# Fitting an antibody Fv to a helix-turn-helix domain

A protein surface that mixes charged side chains, nonpolar patches and exposed backbone poses a chemical problem. A binder must cover the nonpolar groups while offering partners to the polar groups it takes out of water. The target here, a Cro/C1-type HTH DNA-binding domain-containing protein from Lactonifactor, presents such a surface across its helices and a short connecting loop.

Target sequence: MINPSAQELLHFFKYTMKLQGLSAVDTAALMGIEPQALCRLLSDTSLTFQQAVCIASALNCQIQVEDKREGGEKEFTCKSYSPFSK

Starting antibody Fv: VH: QVQLQESGPGLVKPSETLSLTCTVSGGSINNEHVLWTWIRQSPGKGLEWIGHITYEGKTYYNPSLKSRLTISIDTSKTQFSLKLSSVTAADTAIYYCVRNDFPEDLAIWGQGTMVTVSS VL: DIQMTQSPSSLSASVGDRVTITCQASQDIGDDLNWYQQKPGKAPKLLIYDADKLQTGVPSRFSGSGSGTDFTFTISSLQPEDIATYFCQHPSLFNVAFGGGTKVEIK

Backbone model:
């Protein structure tokens, strides 16, 4: 079984930026960092969880951990708003 | 199949408000993956982005125009509009409305409408 | 604010020639760069997105390359119907930027 890798997560972030009409410069501005720093993060498969949460937050995405056993519940989330939603 | 058509007065006096409407046909304006955009083109400045609006009414304005600019959307009429106050000759341009679809970066442009600011 | 510097402002070439147009961004924009074609009296038409991806229905003689700050648009073999002005564009939610354009003529 393949778990989501950092590579898959970074691909998801890049795709989500496209879906929301956000350039890399736009996303970096939302995060309060330089565009070059974001470009490094988006290509770095060893990024920290805190960095992933920061990117996800800028993209109005939620990172969740789900217990896959019967009736499992999520215990950890991060939320933000999409520029295209209410 | 989706078509956009700009409409409004072609002549506007200085200091007055420029007002344009984009009518959308052949498709829904209620789409969460679309930006509805105004762009203008003049001999002096070439192509210039004015702003975006989403179907829910969230706006994004060119900082250089923001103080004079209002973009709005009317989903019941399948229209979105532009108001630019206190116009000068520098606002003379062809005005285009544009539909930007994501993630595929599809762009559908209206034919454009000439607006002249003159006494 | 991102500024796009496009060169040359005009060029003249023969049918069959390779044509190259460049665009430079004032800061690193990754591959967030589009190329448009505008024929006289018409709205711009998107040819290339994400620096190097060809839009559906666009002839393969058109291509783009580059990333970061330096971008190139190429017509491999100029055709009479390619007479137009070409623009680079940085798409953005917060600040869309256009190049000044390159007028391409047949000599």
């Amino acid at each position: 079984m393949i778990n989501p890798s950092a590579q898959e997560l970074l691909h998801f972030f890049k795709y989500t930026m496209k879906l929301q009409g956000l350039s890399a410069v736009d996303t970096a501005a939302l995060m309060g960092i330089e565009p070059q720093a974001l470009c490094r993060l988006l290509s770095d498969t060893s990024l920290t969880f805190q960095q992933a949460v920061c990117i996800a937050s800028a993209l109005n995405c939620q990172i969740q951990v789900e217990d896959k056993r019967e009736g499992g519940e999520k215990e950890f989330t991060c939320k933000s708003y999409s520029p295209f939603s209410k | 199949q989706v078509q956009l058509q700009e409409s409004g007065p072609g002549l506007v006096k200085p200091s007055e408000t420029l007002s344009l409407t984009c009518t959308v046909s052949g498709g829904s304006i209620n789409n969460e993956h679309v930006l509805w955009t105004w762009i203008r083109q003049s001999p002096g400045k070439g192509l210039e982005w004015i702003g975006h609006i989403t179907y829910e009414g969230k706006t994004y304005y060119n900082p250089s125009l923001k103080s004079r600019l209002t973009i709005s959307i009317d989903t019941s009429k399948t229209q979105f509009s532009l108001k630019l106050s206190s116009v000068t000759a520098a606002d003379t341009a062809i005005y285009y409305c544009v539909r930007n679809d994501f993630p595929e970066d599809l762009a559908i442009w209206g034919q454009g409408t000439m607006v002249t600011v003159s006494s | 604010d991102i500024q796009m510097t496009q060169s040359p402002s005009s060029l003249s070439a023969s049918v069959g020639d390779r044509v190259t147009i460049t665009c430079q961004a004032s800061q690193d924009i990754g591959d967030d760069l589009n190329w448009y074609q505008q024929k006289p009296g018409k709205a711009p038409k998107l040819l290339i997105y994400d620096a190097d991806k060809l839009q559906t229905g666009v002839p393969s003689r058109f291509s783009g390359s580059g990333s970061g700050t330096d971008f190139t648009f190429t017509i491999s073999s100029l055709q009479p119907e390619d007479i137009a002005t070409y623009f680079c564009q940085h798409p953005s939610l917060f600040n869309v930027a256009f190049g000044g354009g390159t007028k391409v003529e047949i000599k």

All structures and outcomes below come from computational prediction, not measurement, and real binding may differ. Residues are numbered sequentially along each chain, without an antibody numbering scheme. Binder residues carry the label VH or VL, and unlabelled residues belong to the target. Each variant is made from and compared with the baseline, the best design so far.

## Variant 1

Combining VL Ser92Leu and VL Phe94Leu is predicted to strongly disfavor binding. In the baseline, VL Ser92 hydrogen-bonds to target Asp26, while VL Phe94 lies against Leu22, Asp26 and Leu30. Leucine supplies neither the hydroxyl nor the broad ring, and either loss could explain why the variant has no reliable binding pose. The starting design remains the baseline.

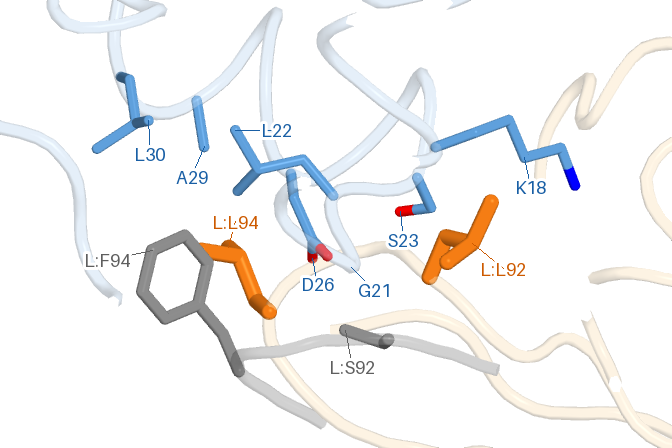
VL Ser92Leu and VL Phe94Leu are overlaid on the earlier pose near target Leu22, Asp26 and Leu30, with old side chains gray, new ones orange and target residues blue. The close-ups each come from a single predicted structure, whose polar contacts are dashed; the discussion ignores those that don't recur across predictions.

## Variant 2

For binding, VH His33Gly with VH Tyr60Gly is expected to be very harmful. VH His33 rests on target Leu19, whereas VH Tyr60 makes no consistent contact. Glycines may uncover Leu19 and loosen the binder's loops. No dependable complex emerges, and the pair is dropped.

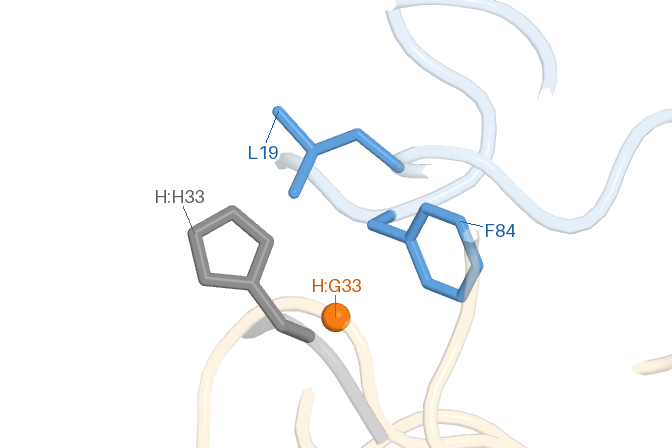
VH His33Gly is overlaid on the earlier pose beside target Leu19 and Phe84.

## Variant 3

In predicted binding, VL Asp28Glu with VL Asp50Gly is neither a gain nor a loss. The longer VL Glu28 reaches target Pro35 and Gln36, which the aspartate only grazes, while VL Gly50 gives up a salt bridge to Lys18. These effects may cancel, or both may be small. The baseline stands.

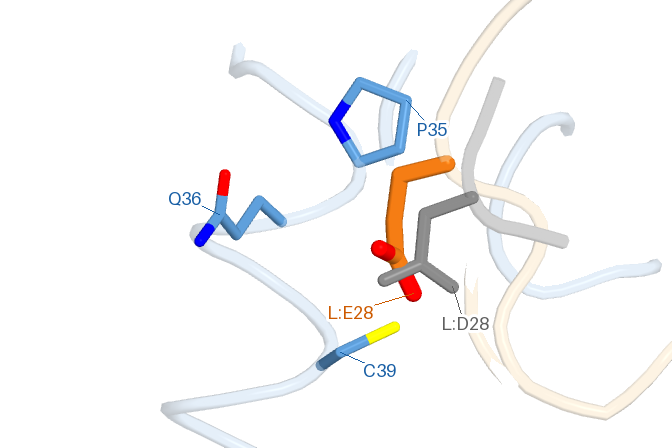
VL Asp28Glu is shown beside target Pro35, Gln36 and Cys39.

## Variant 4

Together, VH Thr54Ser and VL Pro91Arg strongly disfavor modelled binding. VH Thr54 contacts target Phe84, and VL Pro91 skims Ser23. The variant cannot be placed with confidence, perhaps because a bulky cation replaces a loop-shaping proline, though the lost threonine methyl may also matter. Neither replacement is kept.

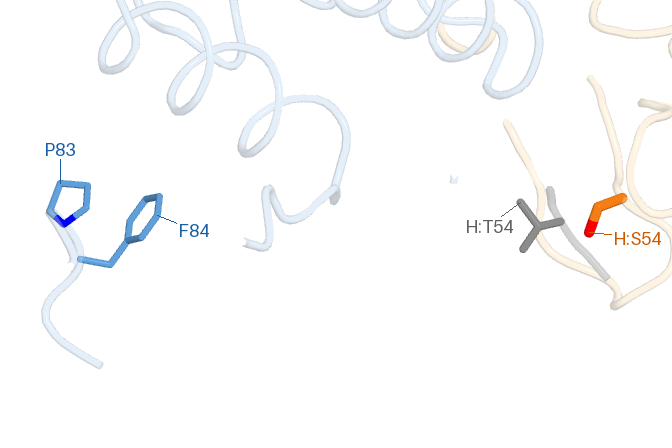
VH Thr54Ser is shown near target Pro83 and Phe84.

## Variant 5

VL Leu93Lys alone is predicted to be very harmful. The leucine lies against target Leu22, and its backbone hydrogen-bonds to Asp26 and the backbone of Gly21. Lysine has the same backbone groups, so the likely cost here is a flexible, charged side chain at a nonpolar contact. The pose becomes uncertain, and the baseline stays.

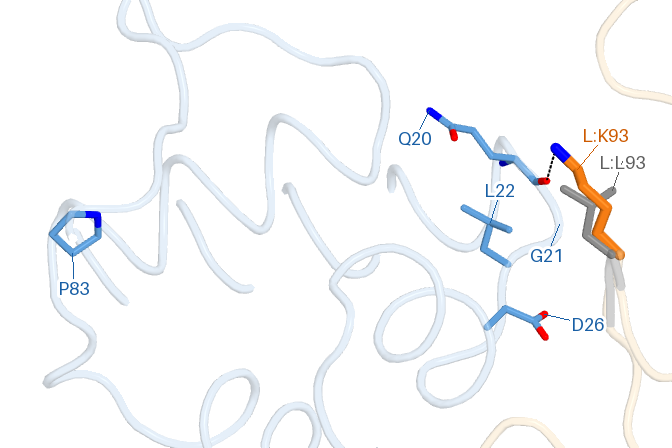
VL Leu93Lys is shown with target Gln20, Gly21, Leu22 and Asp26.

## Variant 6

In computed binding, VH Pro103Met with VL Gln27Trp is a large step backward. VH Pro103 nestles against target Tyr15, Lys18 and Leu19, while VL Gln27 only brushes Val25 and Pro35. Either larger side chain might spoil the fit, but no trustworthy pose shows how. Both are discarded.

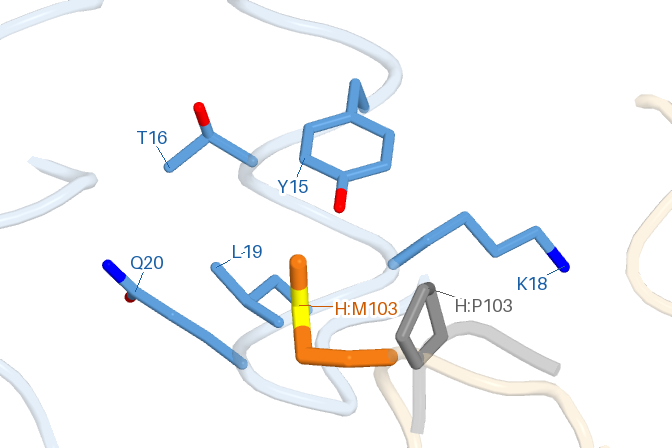
VH Pro103Met is overlaid on the earlier pose against target Tyr15, Lys18 and Leu19.

## Variant 7

VH Pro103Glu has a neutral predicted influence on binding. The Fv adopts a different pose, in which the glutamate meets target Cys39 instead of Tyr15, Lys18 and Leu19. The tie therefore does not show that glutamate suits the proline's original patch. The baseline keeps proline.

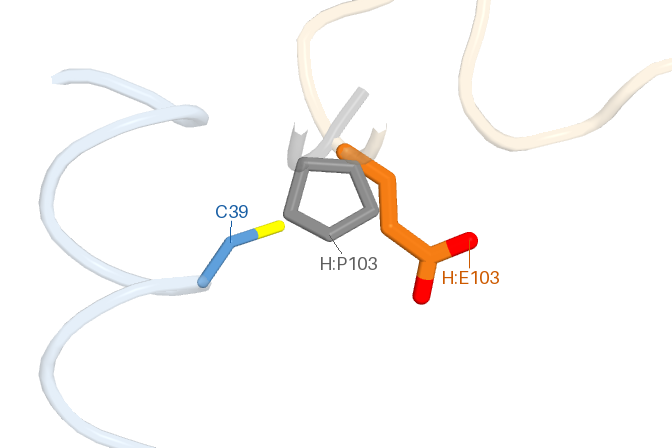
VH Pro103Glu is shown near target Cys39, with the old binder overlaid on the new pose.

## Variant 8

For binding, the combination of VL Ile29Val, VL Gly30Phe and VL Leu93Lys is predicted to be beneficial. VL Val29 settles against target Val25, which isoleucine only grazes. VL Phe30 covers Ala24, Pro35, Leu38 and Cys39, where glycine has no lasting contact. VL Lys93 retains the Leu22 and Asp26 contacts but bonds to the backbone of Gln20 instead of Gly21.

Because the lysine fares badly alone, the CDR-L1 replacements probably compensate for it, plausibly through added nonpolar contact. All three enter the new baseline.

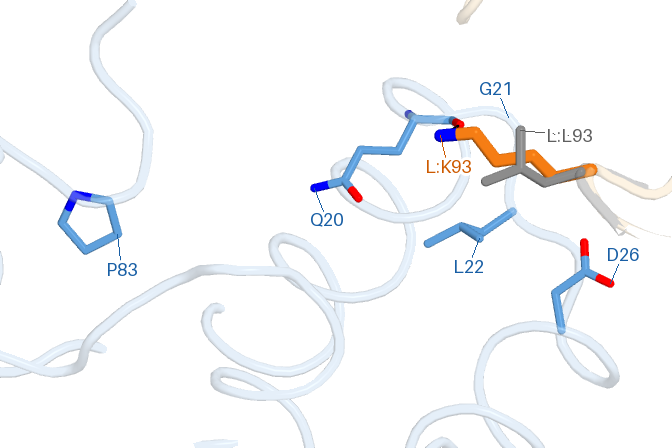
VL Leu93Lys is shown among target Gln20, Gly21, Leu22 and Asp26.

## Variant 9

VH Asp105Trp with VL Phe30Leu brings neither gain nor loss in modelled binding. VH Trp105 trades a salt bridge with target Lys18 for contact with Gly21, and VL Leu30 keeps only Ala24 and Cys39. Meanwhile, VL Asp31 and VL Asp32 pair with Lys18, and VL Lys93 gains a backbone bond to Gly21, possibly offsetting the losses. The baseline is unchanged.

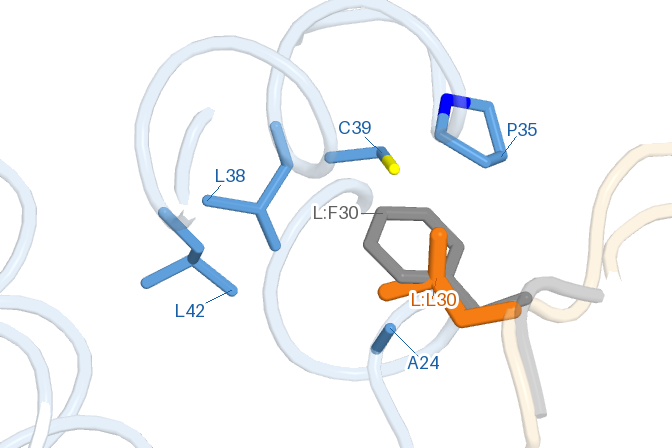
VL Phe30Leu is shown near target Ala24, Pro35, Leu38 and Cys39.

## Variant 10

Together, VH Phe102Glu, VH Asp105Tyr and VL Phe94Arg are expected to strongly disfavor binding. Charges replace the rings that cover target Leu19 and Gly21 on one side and Leu22 and Leu30 on the other, and Lys18 loses an acidic partner. Any of these mismatches could account for the unresolved pose. None is carried forward.

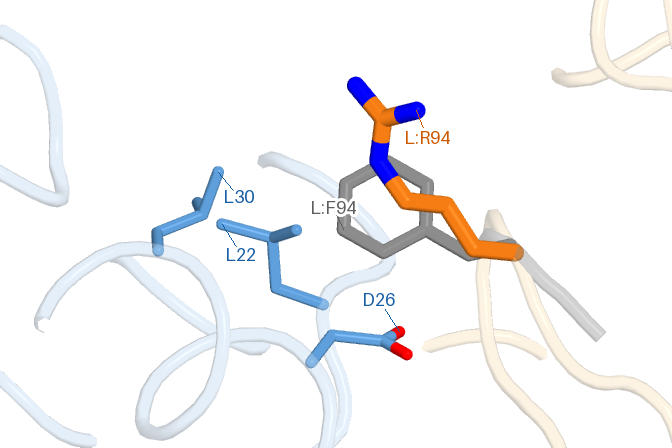
VL Phe94Arg is overlaid on the earlier pose beside target Leu22, Asp26 and Leu30.

## Variant 11

For predicted binding, VL Phe30Asp is inconsequential. Aspartate keeps contact with target Cys39 but relinquishes Ala24, Pro35 and Leu38. The ring thus seems dispensable, a caution against crediting its packing alone for the gain in variant 8. Phenylalanine stays in the baseline.

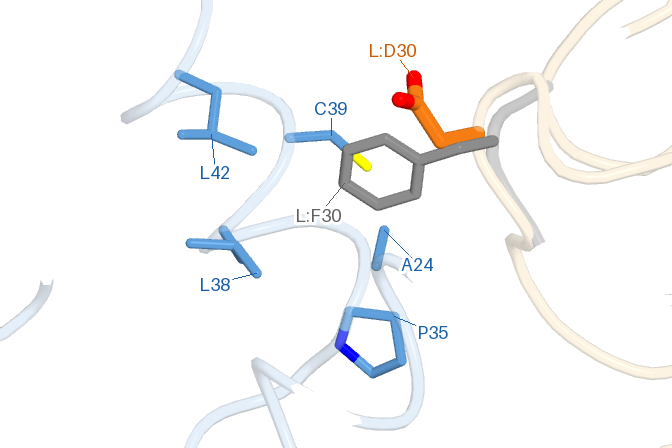
VL Phe30Asp is shown near target Ala24, Pro35, Leu38 and Cys39.

## Variant 12

Combining VH His33Ile, VH Phe102Tyr and VL Lys93Arg is a large predicted step backward. In the baseline, both VH residues touch target Leu19, and VL Lys93 engages Gln20, Leu22 and Asp26. Altered shapes may fit these sites poorly, but without a credible pose the cause remains open. The variant is set aside.

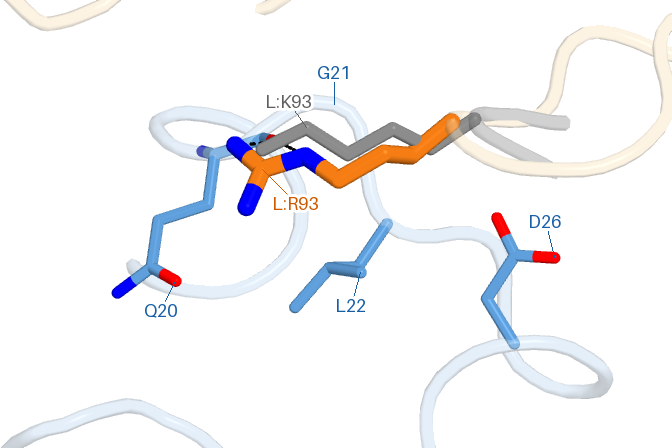
VL Lys93Arg is shown with target Gln20, Gly21, Leu22 and Asp26.

## Variant 13

VH His33Met with VL Asp28Tyr strongly disfavors computed binding. A flexible chain replaces the ring against target Leu19, and a large ring replaces an aspartate that skims Val25, Pro35 and Gln36. The complex is too uncertain to separate their effects, and the baseline holds.

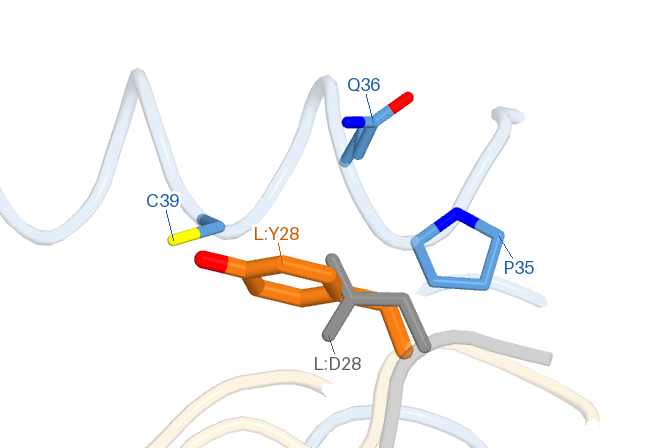
VL Asp28Tyr is shown beside target Pro35, Gln36 and Cys39.

## Variant 14

The set of VH Pro103Asn, VL Tyr49Ala and VL Asp50Thr is predicted to be very harmful. VH Asn103 retains target Leu19 but loses Tyr15 and Lys18. The VL replacements remove a glancing contact and a salt bridge with Lys18, and VL Phe30 leaves Pro35. Since variant 3 tolerates losing that bridge, the wider loss of contact around Lys18 is a likelier cause. The set is rejected.

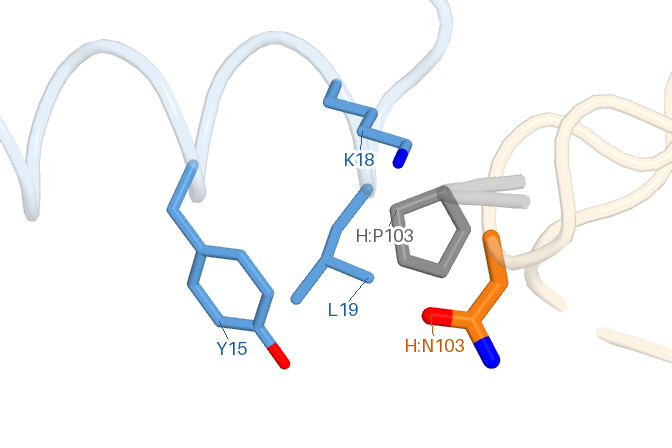
VH Pro103Asn is shown near target Tyr15, Lys18 and Leu19.

## Variant 15

In modelled binding, combining VH His33Val, VH Phe102Asn and VL Phe94Trp is a step backward. VH Val33 still meets target Leu19, and VL Trp94 still covers Leu22, Asp26 and Leu30. VH Asn102 leaves Leu19 and Gly21 to touch Lys18 and bond to its backbone, while VL Phe30 loses Pro35. Thinner coverage of Leu19 may contribute. The baseline is retained.

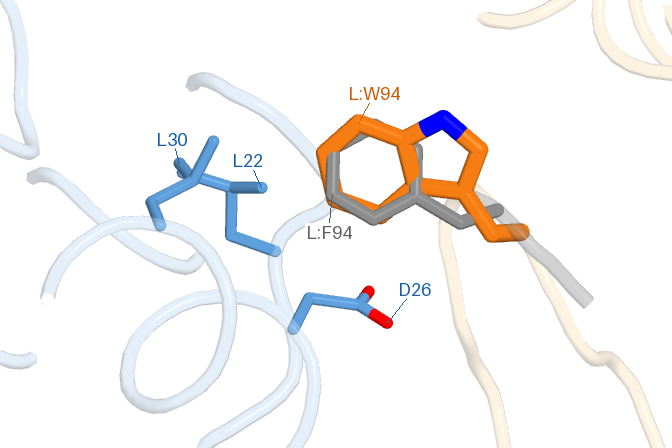
VL Phe94Trp is shown against target Leu22, Asp26 and Leu30.

## Variant 16

Together, VL Val29Leu, VL Asp32Ser and VL Phe94Tyr are predicted to strongly disfavor binding. In the baseline, VL Val29 contacts target Val25, while VL Asp32 touches Ser23 and hydrogen-bonds to the Ala24 backbone. Serine may be too short for that bond, and VL Tyr94 would bring a hydroxyl toward Leu22 and Leu30. No reliable pose tests these ideas, and the variant is dropped.

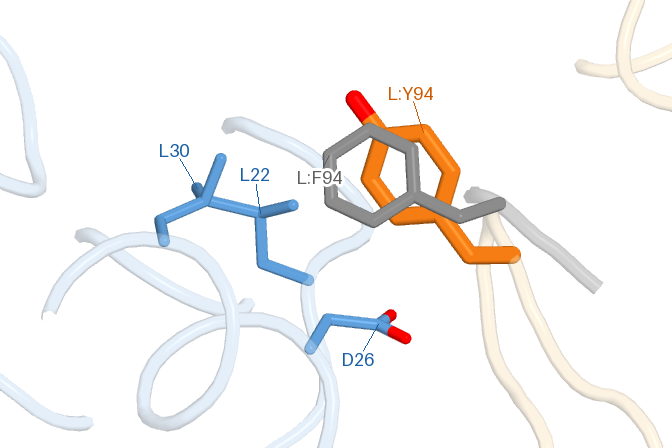
VL Phe94Tyr is shown near target Leu22, Asp26 and Leu30.

## Variant 17

For binding, VH Leu35Phe is expected to be beneficial. The leucine has no persistent target contact in this baseline, but phenylalanine reaches Gly21. VL Lys93 also exchanges its bond to Gln20 for a backbone-to-backbone bond with Gly21. Glycine leaves the target's main chain exposed, which probably suits a flat ring. This single replacement earns the credit and joins the baseline.

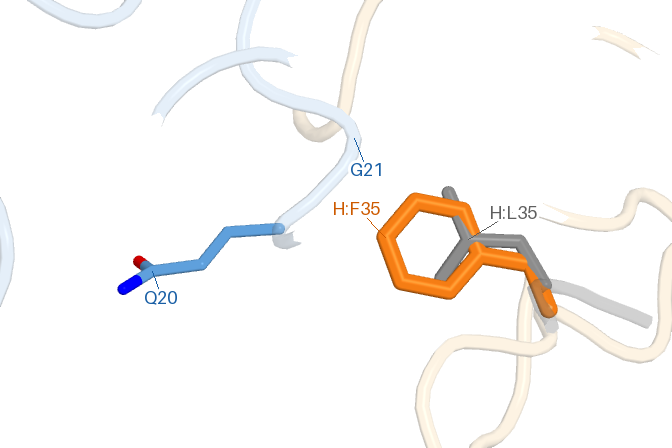
VH Leu35Phe is shown beside target Gln20 and Gly21.

## Variant 18

In predicted binding, VH Phe102Thr with VL Val29Leu is an improvement over the baseline. VH Thr102 gives up target Gly21 but stays against Leu19 and hydrogen-bonds to its backbone, as VH His33 loses its own bond there. VL Leu29, like valine, only grazes Val25, and it also brushes Cys39. Elsewhere, VH Phe35 gains Gln20, and VL Asp28 gains Gln36 and Cys39. The interface may be seating more closely, though neither replacement can be credited alone. Both are kept.

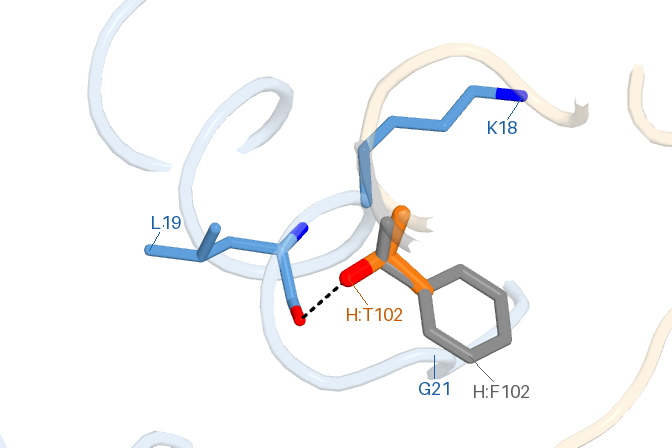
VH Phe102Thr is shown with target Lys18, Leu19 and Gly21.

## What the target asks of a binder

Variant 18 is the best design overall, carrying VH Leu35Phe, VH Phe102Thr, VL Ile29Leu, VL Gly30Phe and VL Leu93Lys. Its predicted binding is far better than the starting design's, and its interface is modelled with moderate confidence.

Final design: VH: QVQLQESGPGLVKPSETLSLTCTVSGGSINNEHVFWTWIRQSPGKGLEWIGHITYEGKTYYNPSLKSRLTISIDTSKTQFSLKLSSVTAADTAIYYCVRNDTPEDLAIWGQGTMVTVSS VL: DIQMTQSPSSLSASVGDRVTITCQASQDLFDDLNWYQQKPGKAPKLLIYDADKLQTGVPSRFSGSGSGTDFTFTISSLQPEDIATYFCQHPSKFNVAFGGGTKVEIK

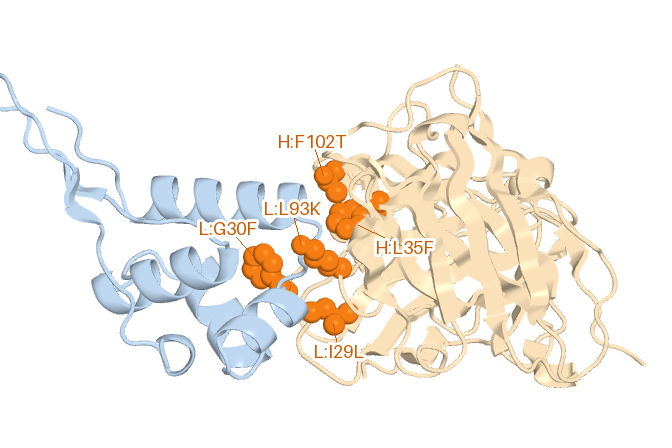
The final complex is shown with the target pale blue, the binder pale orange and side chains that differ from the start as orange spheres.

The predictions favor a binder centred on target Lys18 through Asp26. Around Leu19, they favor VH His33, the compact VH Pro103, and a residue such as VH Thr102 that combines packing with a bond to the target backbone. An aromatic ring at VH position 35 suits Gln20 and Gly21. VH Asp105 and VL Asp50 supply acidic partners for Lys18, although each is absent from a variant that ties its baseline.

Along the loop and the following helix, the favored designs keep hydrogen bonds from VL Asp32 to Ala24, VL Ser92 to Asp26, and the backbone of VL residue 93 to the loop and Asp26. In the final model, VL His90 also bonds to Ser23, and VL Phe94 covers Leu22 and Leu30. VL position 30 is permissive, whereas VL Lys93 is favored only alongside the CDR-L1 replacements.

The predictions argue against stripping several contacts from Lys18 at once, uncovering Leu19, or replacing VH His33 or VL Phe94. These warnings come from combined replacements, so they identify sensitive regions more firmly than individual side chains.